# Side-chain changes in a minibinder for a proline–tRNA ligase editing protein

Target, a proline–tRNA ligase editing protein from unclassified Pelagibacteraceae (possibly a single domain): MSINSVTKHLSEIAPDLIVIEHEKETASAEEAAEVHGVYVGQIVKTMALVVEDPILVMIAGDMKLDNKKYKTTFNKKAKMLNPEDTMKITSHPVGGVCPFGLPEKLKIYADISLNDYEKVIPAAGSRNSSVIVDRARLISLLDAKIIDVSVKK

Starting design, a 70-residue minibinder: MTAFERVGYAYLASKGLSEEQQRRIMRLGKRYDLFDLYEDAETLEEALEEFREVLPYLGYFVQEEDYYDV

Computed backbone of the complex, before any changes:
């Protein structure tokens, strides 16, 4: 249960972080930014990708993955995990993927584009949920590895 | 227009979709950032393989909107 797993995980590691459910969908970075009244760059897009195993990569909402930088970093071209495996592996629906509440640990990466703002807003396990969190805290809670794999949209 | 976009429109046209339906579906793909990984394909063969990879995601969003079956 995607929101429930995120809520449970956060209650254990950061009980002050509250999952916010919205009346409208926030499945795109633009939708989420509008609902929160923030810059699109403050929205965190979490991408489920495959190297040898599934990984999660967090990128700012106004950026896109750059295949050249990604290939330099991982020695493989970027490839999306298919939607059925994404939902199975993360327990989250497509459009609500986030790095919290995972049934199994995954390697989590944070693109340097997240550094542009002190507060960032990832999804929280559904297409209409999010959590507001300090960027540094998000990275620390997830033990995310910092990478440089994005370019401006 | 990128090779990926050309392949996408060609695929949707082959399904009998109108130009308006094609534009709406490709716009959905862009709205949900489904195409960002693939819009830099250099050949049509590469673009075709990449479009096949995105089809399950695109079909998921299209069905959620109750517009089309891809």
């Amino acid at each position: 249960m995607s929101i429930n797993s995120v809520t449970k995980h956060l209650s254990e590691i950061a009980p002050d972080l509250i999952v916010i459910e919205h009346e409208k969908e926030t499945a795109s970075a633009e939708e989420a930014a509008e609902v929160h009244g923030v810059y699109v760059g403050q929205i965190v897009k979490t991408m489920a990708l495959v190297v040898e195993d599934p990984i999660l990569v967090m990128i700012a909402g106004d950026m896109k993955l750059d295949n050249k930088k990604y290939k330099t970093t991982f020695n493989k071209k970027a490839k999306m995990l298919n939607p059925e495996d994404t939902m199975k592996i993360t327990s989250h629906p497509v459009g609500g993927v986030c790095p919290f509440g995972l049934p199994e640990k995954l390697k989590i990466y944070a693109d340097i584009s997240l550094n542009d703002y002190e507060k960032v807003i990832p999804a929280a396990g559904s297409r209409n949920s999010s959590v507001i969190v300090d960027r540094a805290r998000l990275i620390s809670l997830l033990d995310a590895k910092i990478i440089d794999v994005s370019v401006k949209k | 227009m990128t090779a990926f976009e050309r392949v996408g429109y060609a695929y949707l046209a082959s399904k009998g979709l109108s130009e308006e339906q094609q534009r709406r579906i490709m716009r959905l793909g862009k709205r949900y950032d489904l195409f960002d990984l693939y819009e830099d394909a250099e050949t049509l063969e590469e673009a075709l393989e990449e479009f096949r990879e995105v089809l399950p995601y695109l079909g998921y969003f299209v069905q959620e909107e109750d517009y089309y079956d891809v």

The site centred on the target's M47, L65 and M80 and extended through P83 to V94 and R127. Target lysines K45, K64, K77 and K153 bordered it, with A27 and S28 on one flank. The binder met this surface with helices 2, 3 and 4 and their connecting loops.

All structures and binding outcomes here were predicted computationally, and none was measured. Each variant was made from, and compared with, the best design up to that point, called the parent.

## The flanks at target V94 and S28

F61→E lowered predicted affinity. In the parent, this helix 4 phenylalanine lay against target V94 and R127. The variant could not be placed on the target reliably, so its contacts are unknown. Glutamate might in principle pair with arginine, but the result suggested that a nonpolar surface beside the valine mattered more.

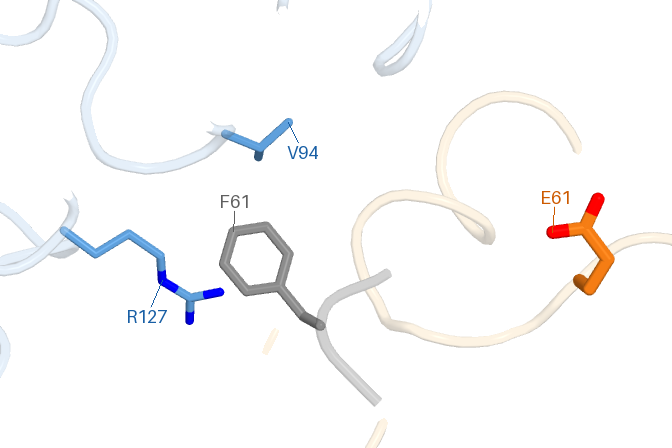
F61→E overlaid on the parent's pose near target V94 and R127, with the old side chain gray, the new one orange and target residues blue. Throughout, dashed lines are the polar contacts of just the one model drawn; a bond that most other predictions lack is treated as absent in the text.

Predicted affinity rose with R31→K, in helix 2. The arginine had only grazed target S28, E30 and E31, whereas the lysine settled against S28 and E31 and formed a salt bridge with E31. On the other flank, binder Y60 gained contact with target P83 and a backbone hydrogen bond to R127, and binder F61 reached target G95. The charge was unchanged, so better placement probably explained the gain. This variant became the parent.

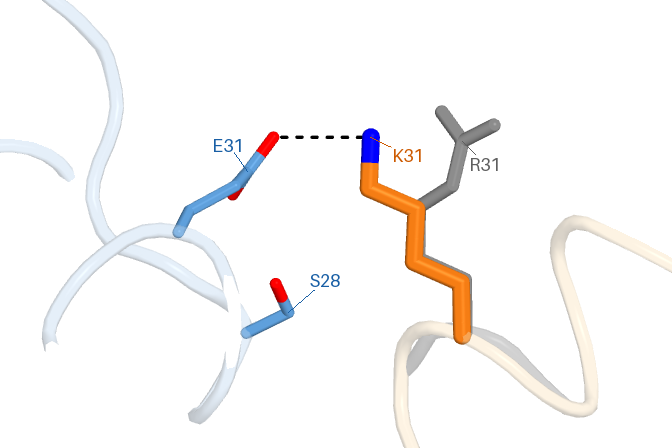
R31→K beside target S28 and E31.

L28→R/K31→R left predicted affinity about level. Binder position 28 had no lasting target contact with either side chain. Restoring arginine at 31 gave up the salt bridge, but binder Y32 now touched and hydrogen-bonded to target E31, which may have compensated. The parent was kept.

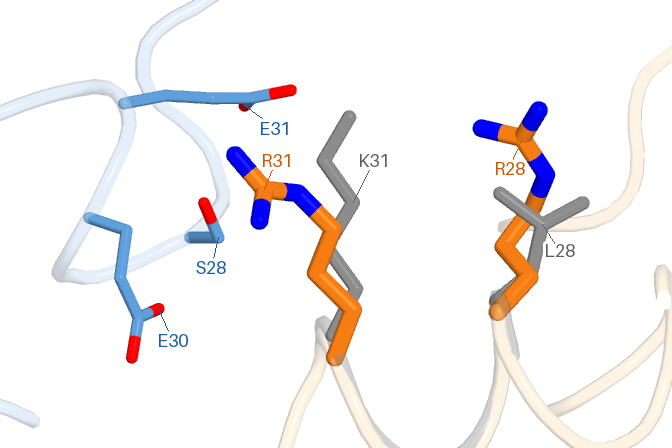
L28→R/K31→R with target S28, E30 and E31.

## The target's M80–T86 stretch and the K45 side

With Y57→L, predicted affinity fell. The helix 4 tyrosine had spanned target M80 through P83 and reached V94, hydrogen-bonding to the L81 backbone and to T86. Leucine still met M80, P83 and V94 but could form neither bond. Small gains around binder helix 3 came with losses at target M47 and M87. A purely aliphatic side chain appeared insufficient for this partly polar surface.

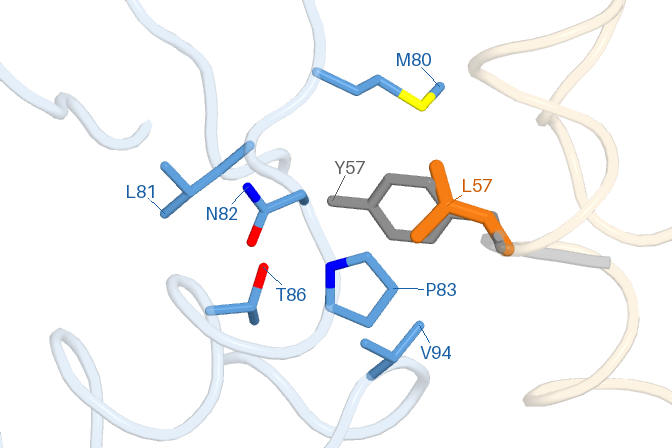
Y57→L against target M80, L81, N82, P83, T86 and V94.

D33→L/D40→N also reduced predicted affinity. In the loop after helix 2, binder D33 had formed salt bridges with target K45 and K153, while leucine merely rested against K45. Binder N40 bonded to the target's L65 backbone in place of N67. New salt bridges appeared elsewhere, but the one from binder E46 to target K77 disappeared. Removing acid from beside the lysines was a plausible cause, although neither change was tested alone.

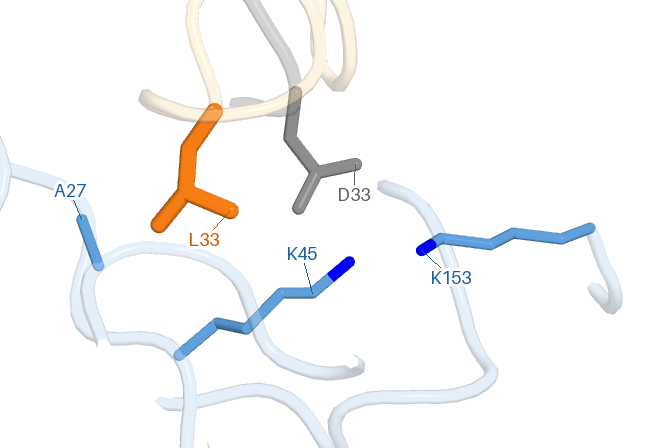
D33→L near target A27, K45 and K153.

Y32→F made little difference to predicted affinity, and the parent stayed. Both rings, at the end of helix 2, lay against target A27 and S28, and binder L37 picked up contact with target A78. The hydroxyl seemed dispensable in this parent.

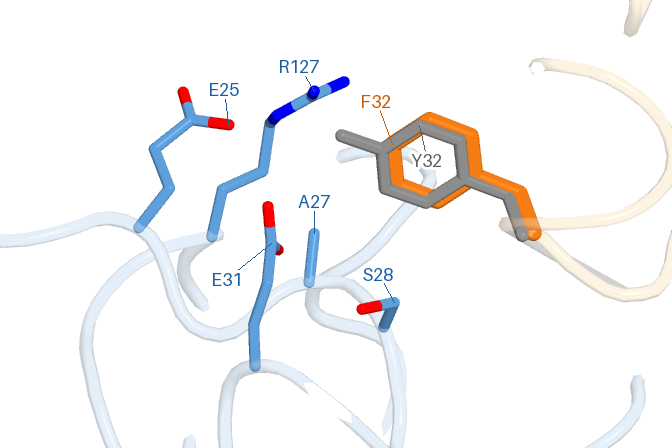
Y32→F with target E25, A27, S28, E31 and R127.

D36→W brought a fall in predicted affinity. The helix 3 aspartate had sat against target K64, whereas tryptophan contacted K153 instead. A small acid probably suited this lysine-rich edge better than a bulky, neutral ring.

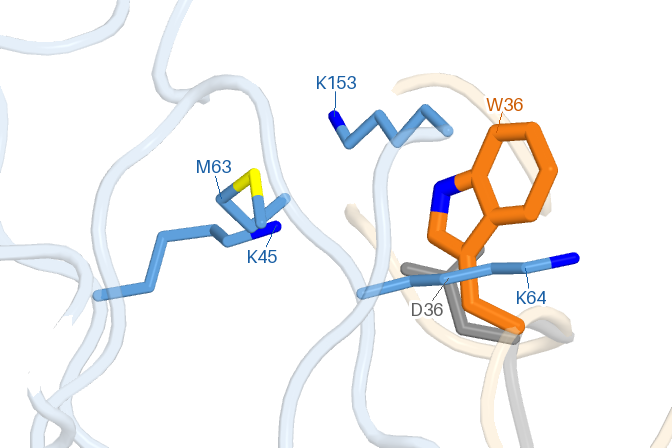
D36→W among target K45, M63, K64 and K153.

## The patch around target M47 and M80, and its surroundings

Predicted affinity fell sharply with L37→D. This helix 3 leucine had nestled among target M47, L65 and M80, with its backbone hydrogen-bonded to N67. The variant yielded no dependable model of the complex. Burying a carboxylate among nonpolar side chains strips it of water without supplying a partner, which likely accounted for the loss.

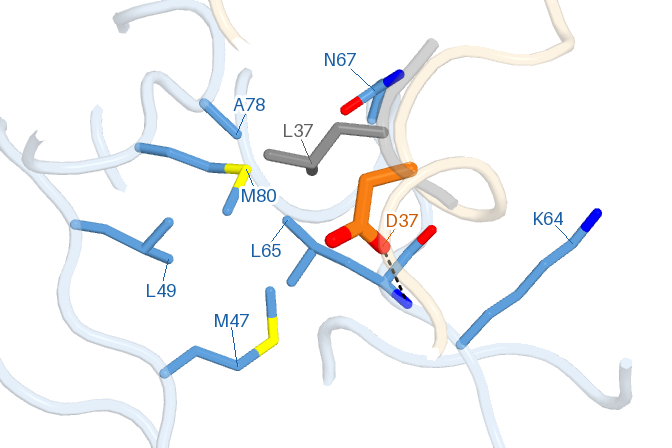
L37→D at target M47, L49, K64, L65, N67, A78 and M80.

L28→R/L37→M raised predicted affinity, and both changes were carried forward. M37 kept target L65, M80 and the backbone bond to N67, and traded M47 for L49, A78 and K79. Binder R28 again made no persistent contact. The longer, flexible methionine may have filled the patch better, but an indirect contribution from R28 could not be excluded.

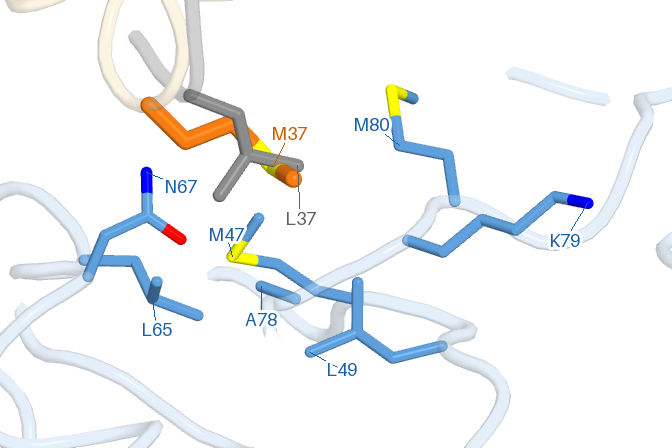
L37→M with target M47, L49, L65, N67, A78, K79 and M80.

For K31→Y/Y38→F, predicted affinity declined. Y31 remained against target S28 and E31, but a hydrogen bond replaced the salt bridge. F38, in helix 3, touched target M80 as the tyrosine had. Binder D36 gained a salt bridge to target K45, and binder E50 drew against target K77. The lost charge pair at 31 was the most visible cost, though the missing hydroxyl at 38 could also have contributed.

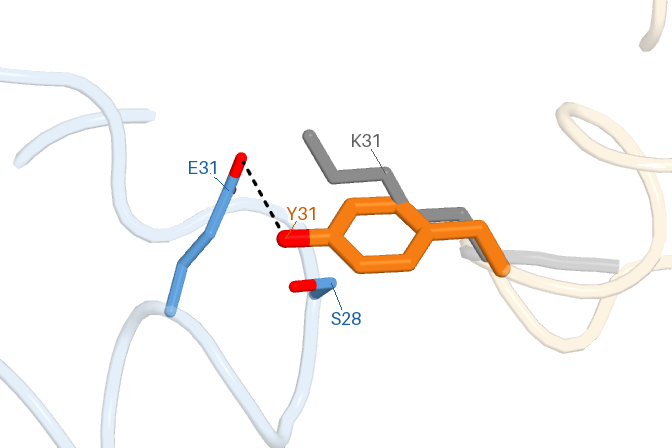
K31→Y beside target S28 and E31.

## The target's K77–M80 loop

E50→D/E53→N, both in helix 4, increased predicted affinity and gave the next parent. The shorter D50 preserved the salt bridge with target K77. At binder position 53, glutamate's contact with target K79 gave way to a hydrogen bond from asparagine to the M80 backbone. That bond may have helped, but the two changes were not separated.

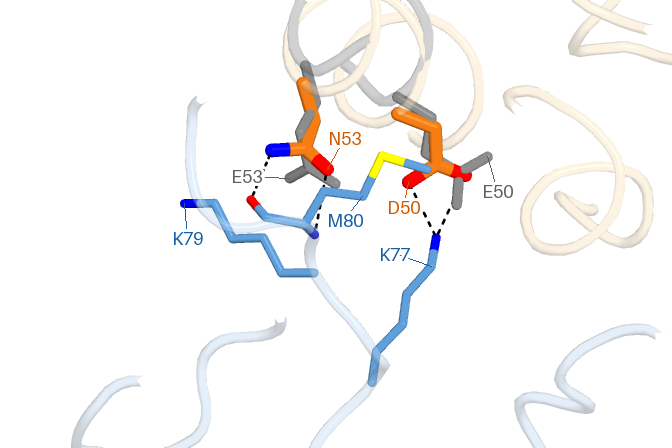
E50→D/E53→N along target K77, K79 and M80.

N53→L raised predicted affinity further and was retained. Leucine gave up the new hydrogen bond and lay against target K79, presumably along the hydrocarbon part of the lysine. Binder M37 now touched both target M47 and L49, and binder Y38 reached target K77. A closer nonpolar fit across this region apparently outweighed the polar bond.

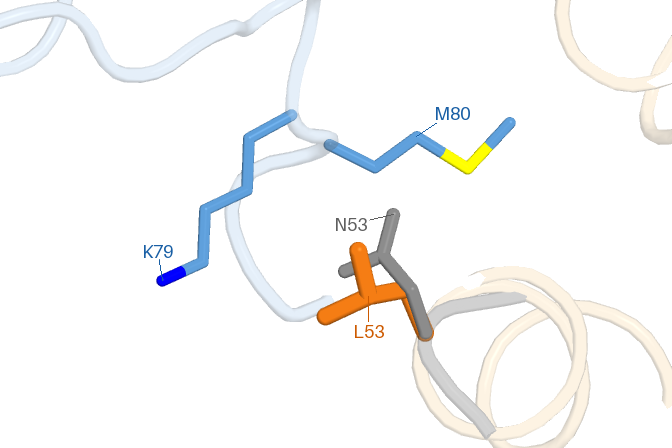
N53→L next to target K79 and M80.

## The binder's aromatic contacts and their neighbours

Predicted affinity dropped with Y32→F/Y60→L. F32 kept the contacts with target A27 and S28. In helix 4, L60 retained target P83, V94 and the backbone bond to R127, but no longer reached M87. The shorter reach offered one explanation, although either change could have been responsible.

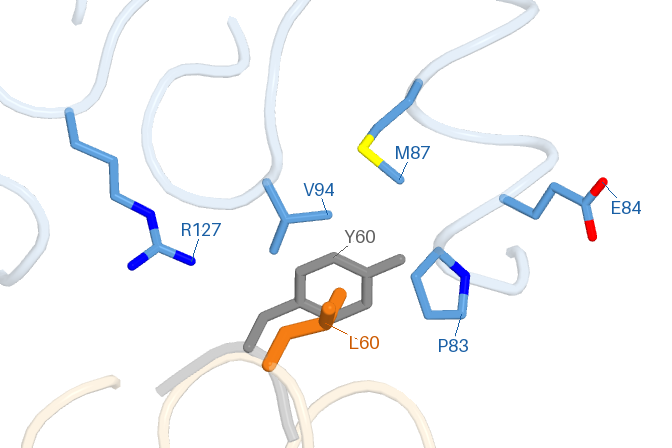
Y60→L with target P83, E84, M87, V94 and R127.

Y57→H/F61→L likewise lowered predicted affinity. Histidine preserved the bond to the target's L81 backbone but lost the T86 bond and the V94 contact. L61 only brushed target R127, where phenylalanine had also covered V94 and G95. Binder Y60 lost target M87 and its bond to R127, and binder M37 lost target M47, suggesting a broadly looser fit.

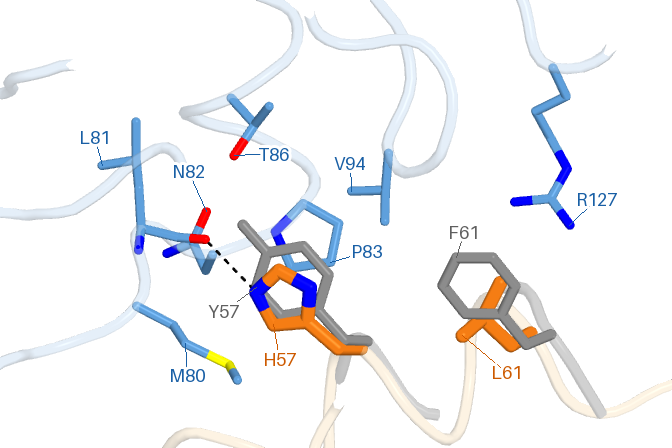
Y57→H/F61→L near target M80, L81, N82, P83, T86, V94 and R127.

Y57→H alone left predicted affinity essentially unchanged and did not displace the parent. Histidine touched target M80 and P83 and kept the L81 backbone bond, while the T86 bond and V94 contact were again absent, as was binder Y60's contact with target M87. Given the earlier fall with leucine, a ring able to hydrogen-bond to L81 seemed to be what mattered at 57. The comparison also implicated F61→L in the preceding loss, at least in combination with H57.

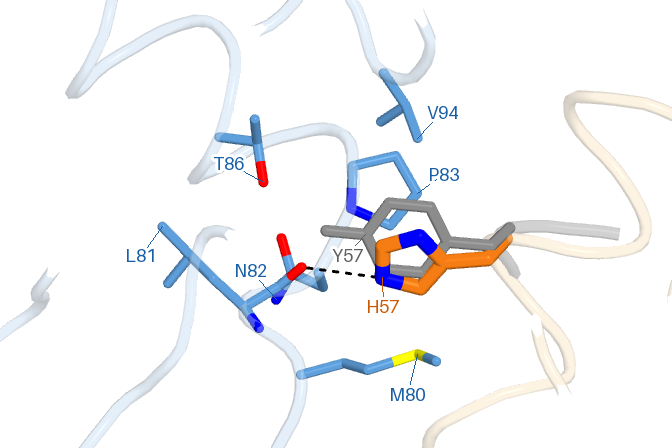
Y57→H against target M80, L81, N82, P83, T86 and V94.

G59→K had no clear effect on predicted affinity and was not adopted. Neither residue at this helix 4 position engaged the target consistently. Lysine generally suits a helix better than glycine does, but no benefit showed here.

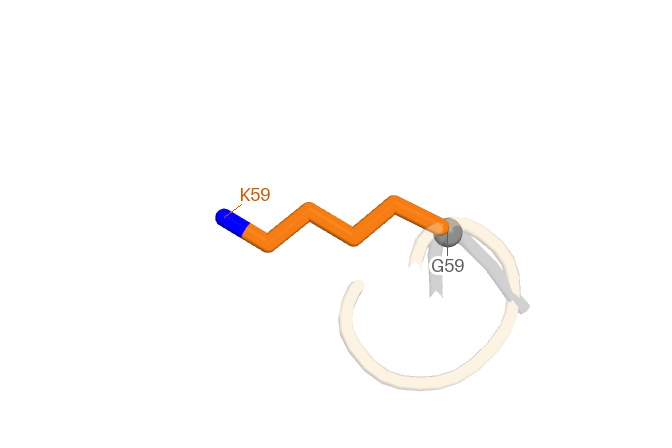
G59→K, with no target residue near enough to be drawn.

With L53→N/Y60→L, predicted affinity fell. N53 touched target K79 and regained its bond to the M80 backbone, and L60 again fell short of target M87. Binder K31, M37 and Y38 lost contact with target S28, M47 and K77, respectively, although M37 gained K79. Asparagine at 53 had already fared worse than leucine, so the cost of L60 remained unresolved.

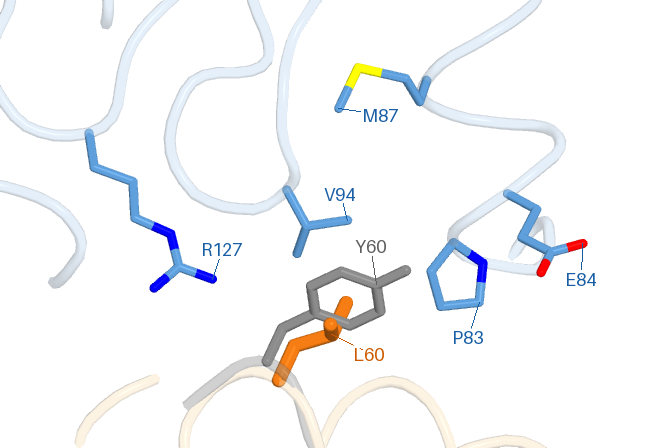
Y60→L shown with target P83, E84, M87, V94 and R127.

Y32→F, made alone in the current parent, decreased predicted affinity. The ring still met target A27 and S28, so the contacts did not explain the result. The same change had been neutral earlier, suggesting that its effect depended on the surrounding sequence. It may also have accounted for some or all of the fall with Y32→F/Y60→L.

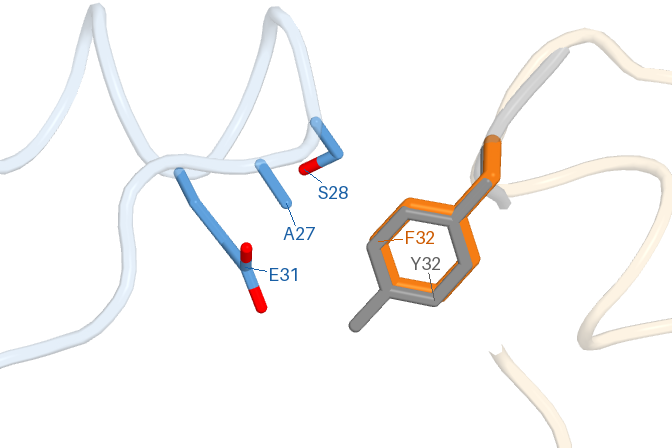
Y32→F beside target A27, S28 and E31.

D36→Y/Y60→L produced a large fall in predicted affinity. Y36 kept target K64 and added M47 and L65, while L60 once more lost target M87. Binder Y32 gained a hydrogen bond to target E31, but binder Y38 lost target K77 and its bond to the A78 backbone, and binder V54 lost target M80. As with tryptophan, a large neutral ring at 36 seemed unfavourable, here perhaps by shifting its neighbours, but its share of the loss was not isolated.

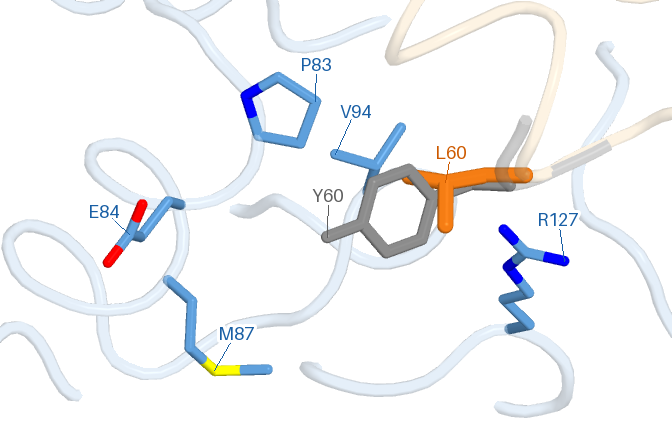
Y60→L among target P83, E84, M87, V94 and R127.

## The interface as a whole

The best design was the one produced by N53→L. It differed from the start by L28→R/R31→K/L37→M/E50→D/E53→L, had far higher predicted affinity, and formed a confidently modelled interface.

Final design: MTAFERVGYAYLASKGLSEEQQRRIMRRGKKYDLFDMYEDAETLEEALEDFRLVLPYLGYFVQEEDYYDV

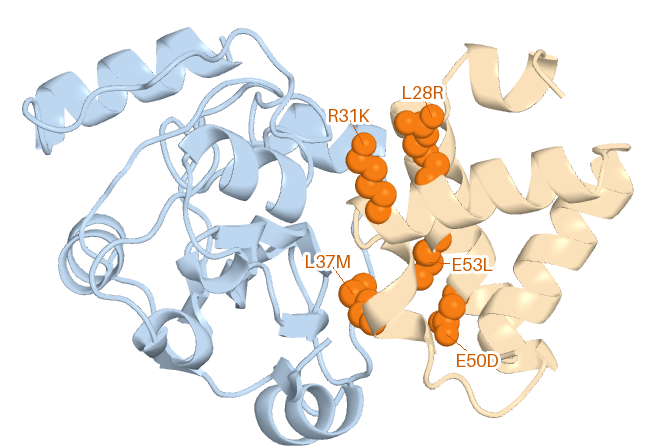
The final complex, with the target pale blue, the binder pale orange and the side chains that differ from the start as orange spheres.

The predictions favoured a nonpolar centre. Binder position 37 called for a hydrophobic side chain among target M47, L49, L65, A78 and M80, with methionine in the best design, and position 53 did best with leucine against target K79. Along helix 4, they favoured a hydrogen-bonding ring at 57, tyrosine or histidine, directed at the target's L81 backbone, and phenylalanine at 61 over target V94, G95 and R127. Tyrosine was the safer choice at binder 32, 38 and 60, although the changes at 38 and 60 were only tested alongside others.

Around the rim, the predictions favoured complementary charge: lysine at binder 31 for target E31, aspartate at 33 for target K45 and K153, and a small acid at 36 beside target K64. The best design also paired binder E39 with target K64, and binder E46 and D50 with target K77. They disfavoured acids at the hydrophobic binder positions 37 and 61, bulky aromatics at 36, and leucine in place of the rings at 57 and probably 61.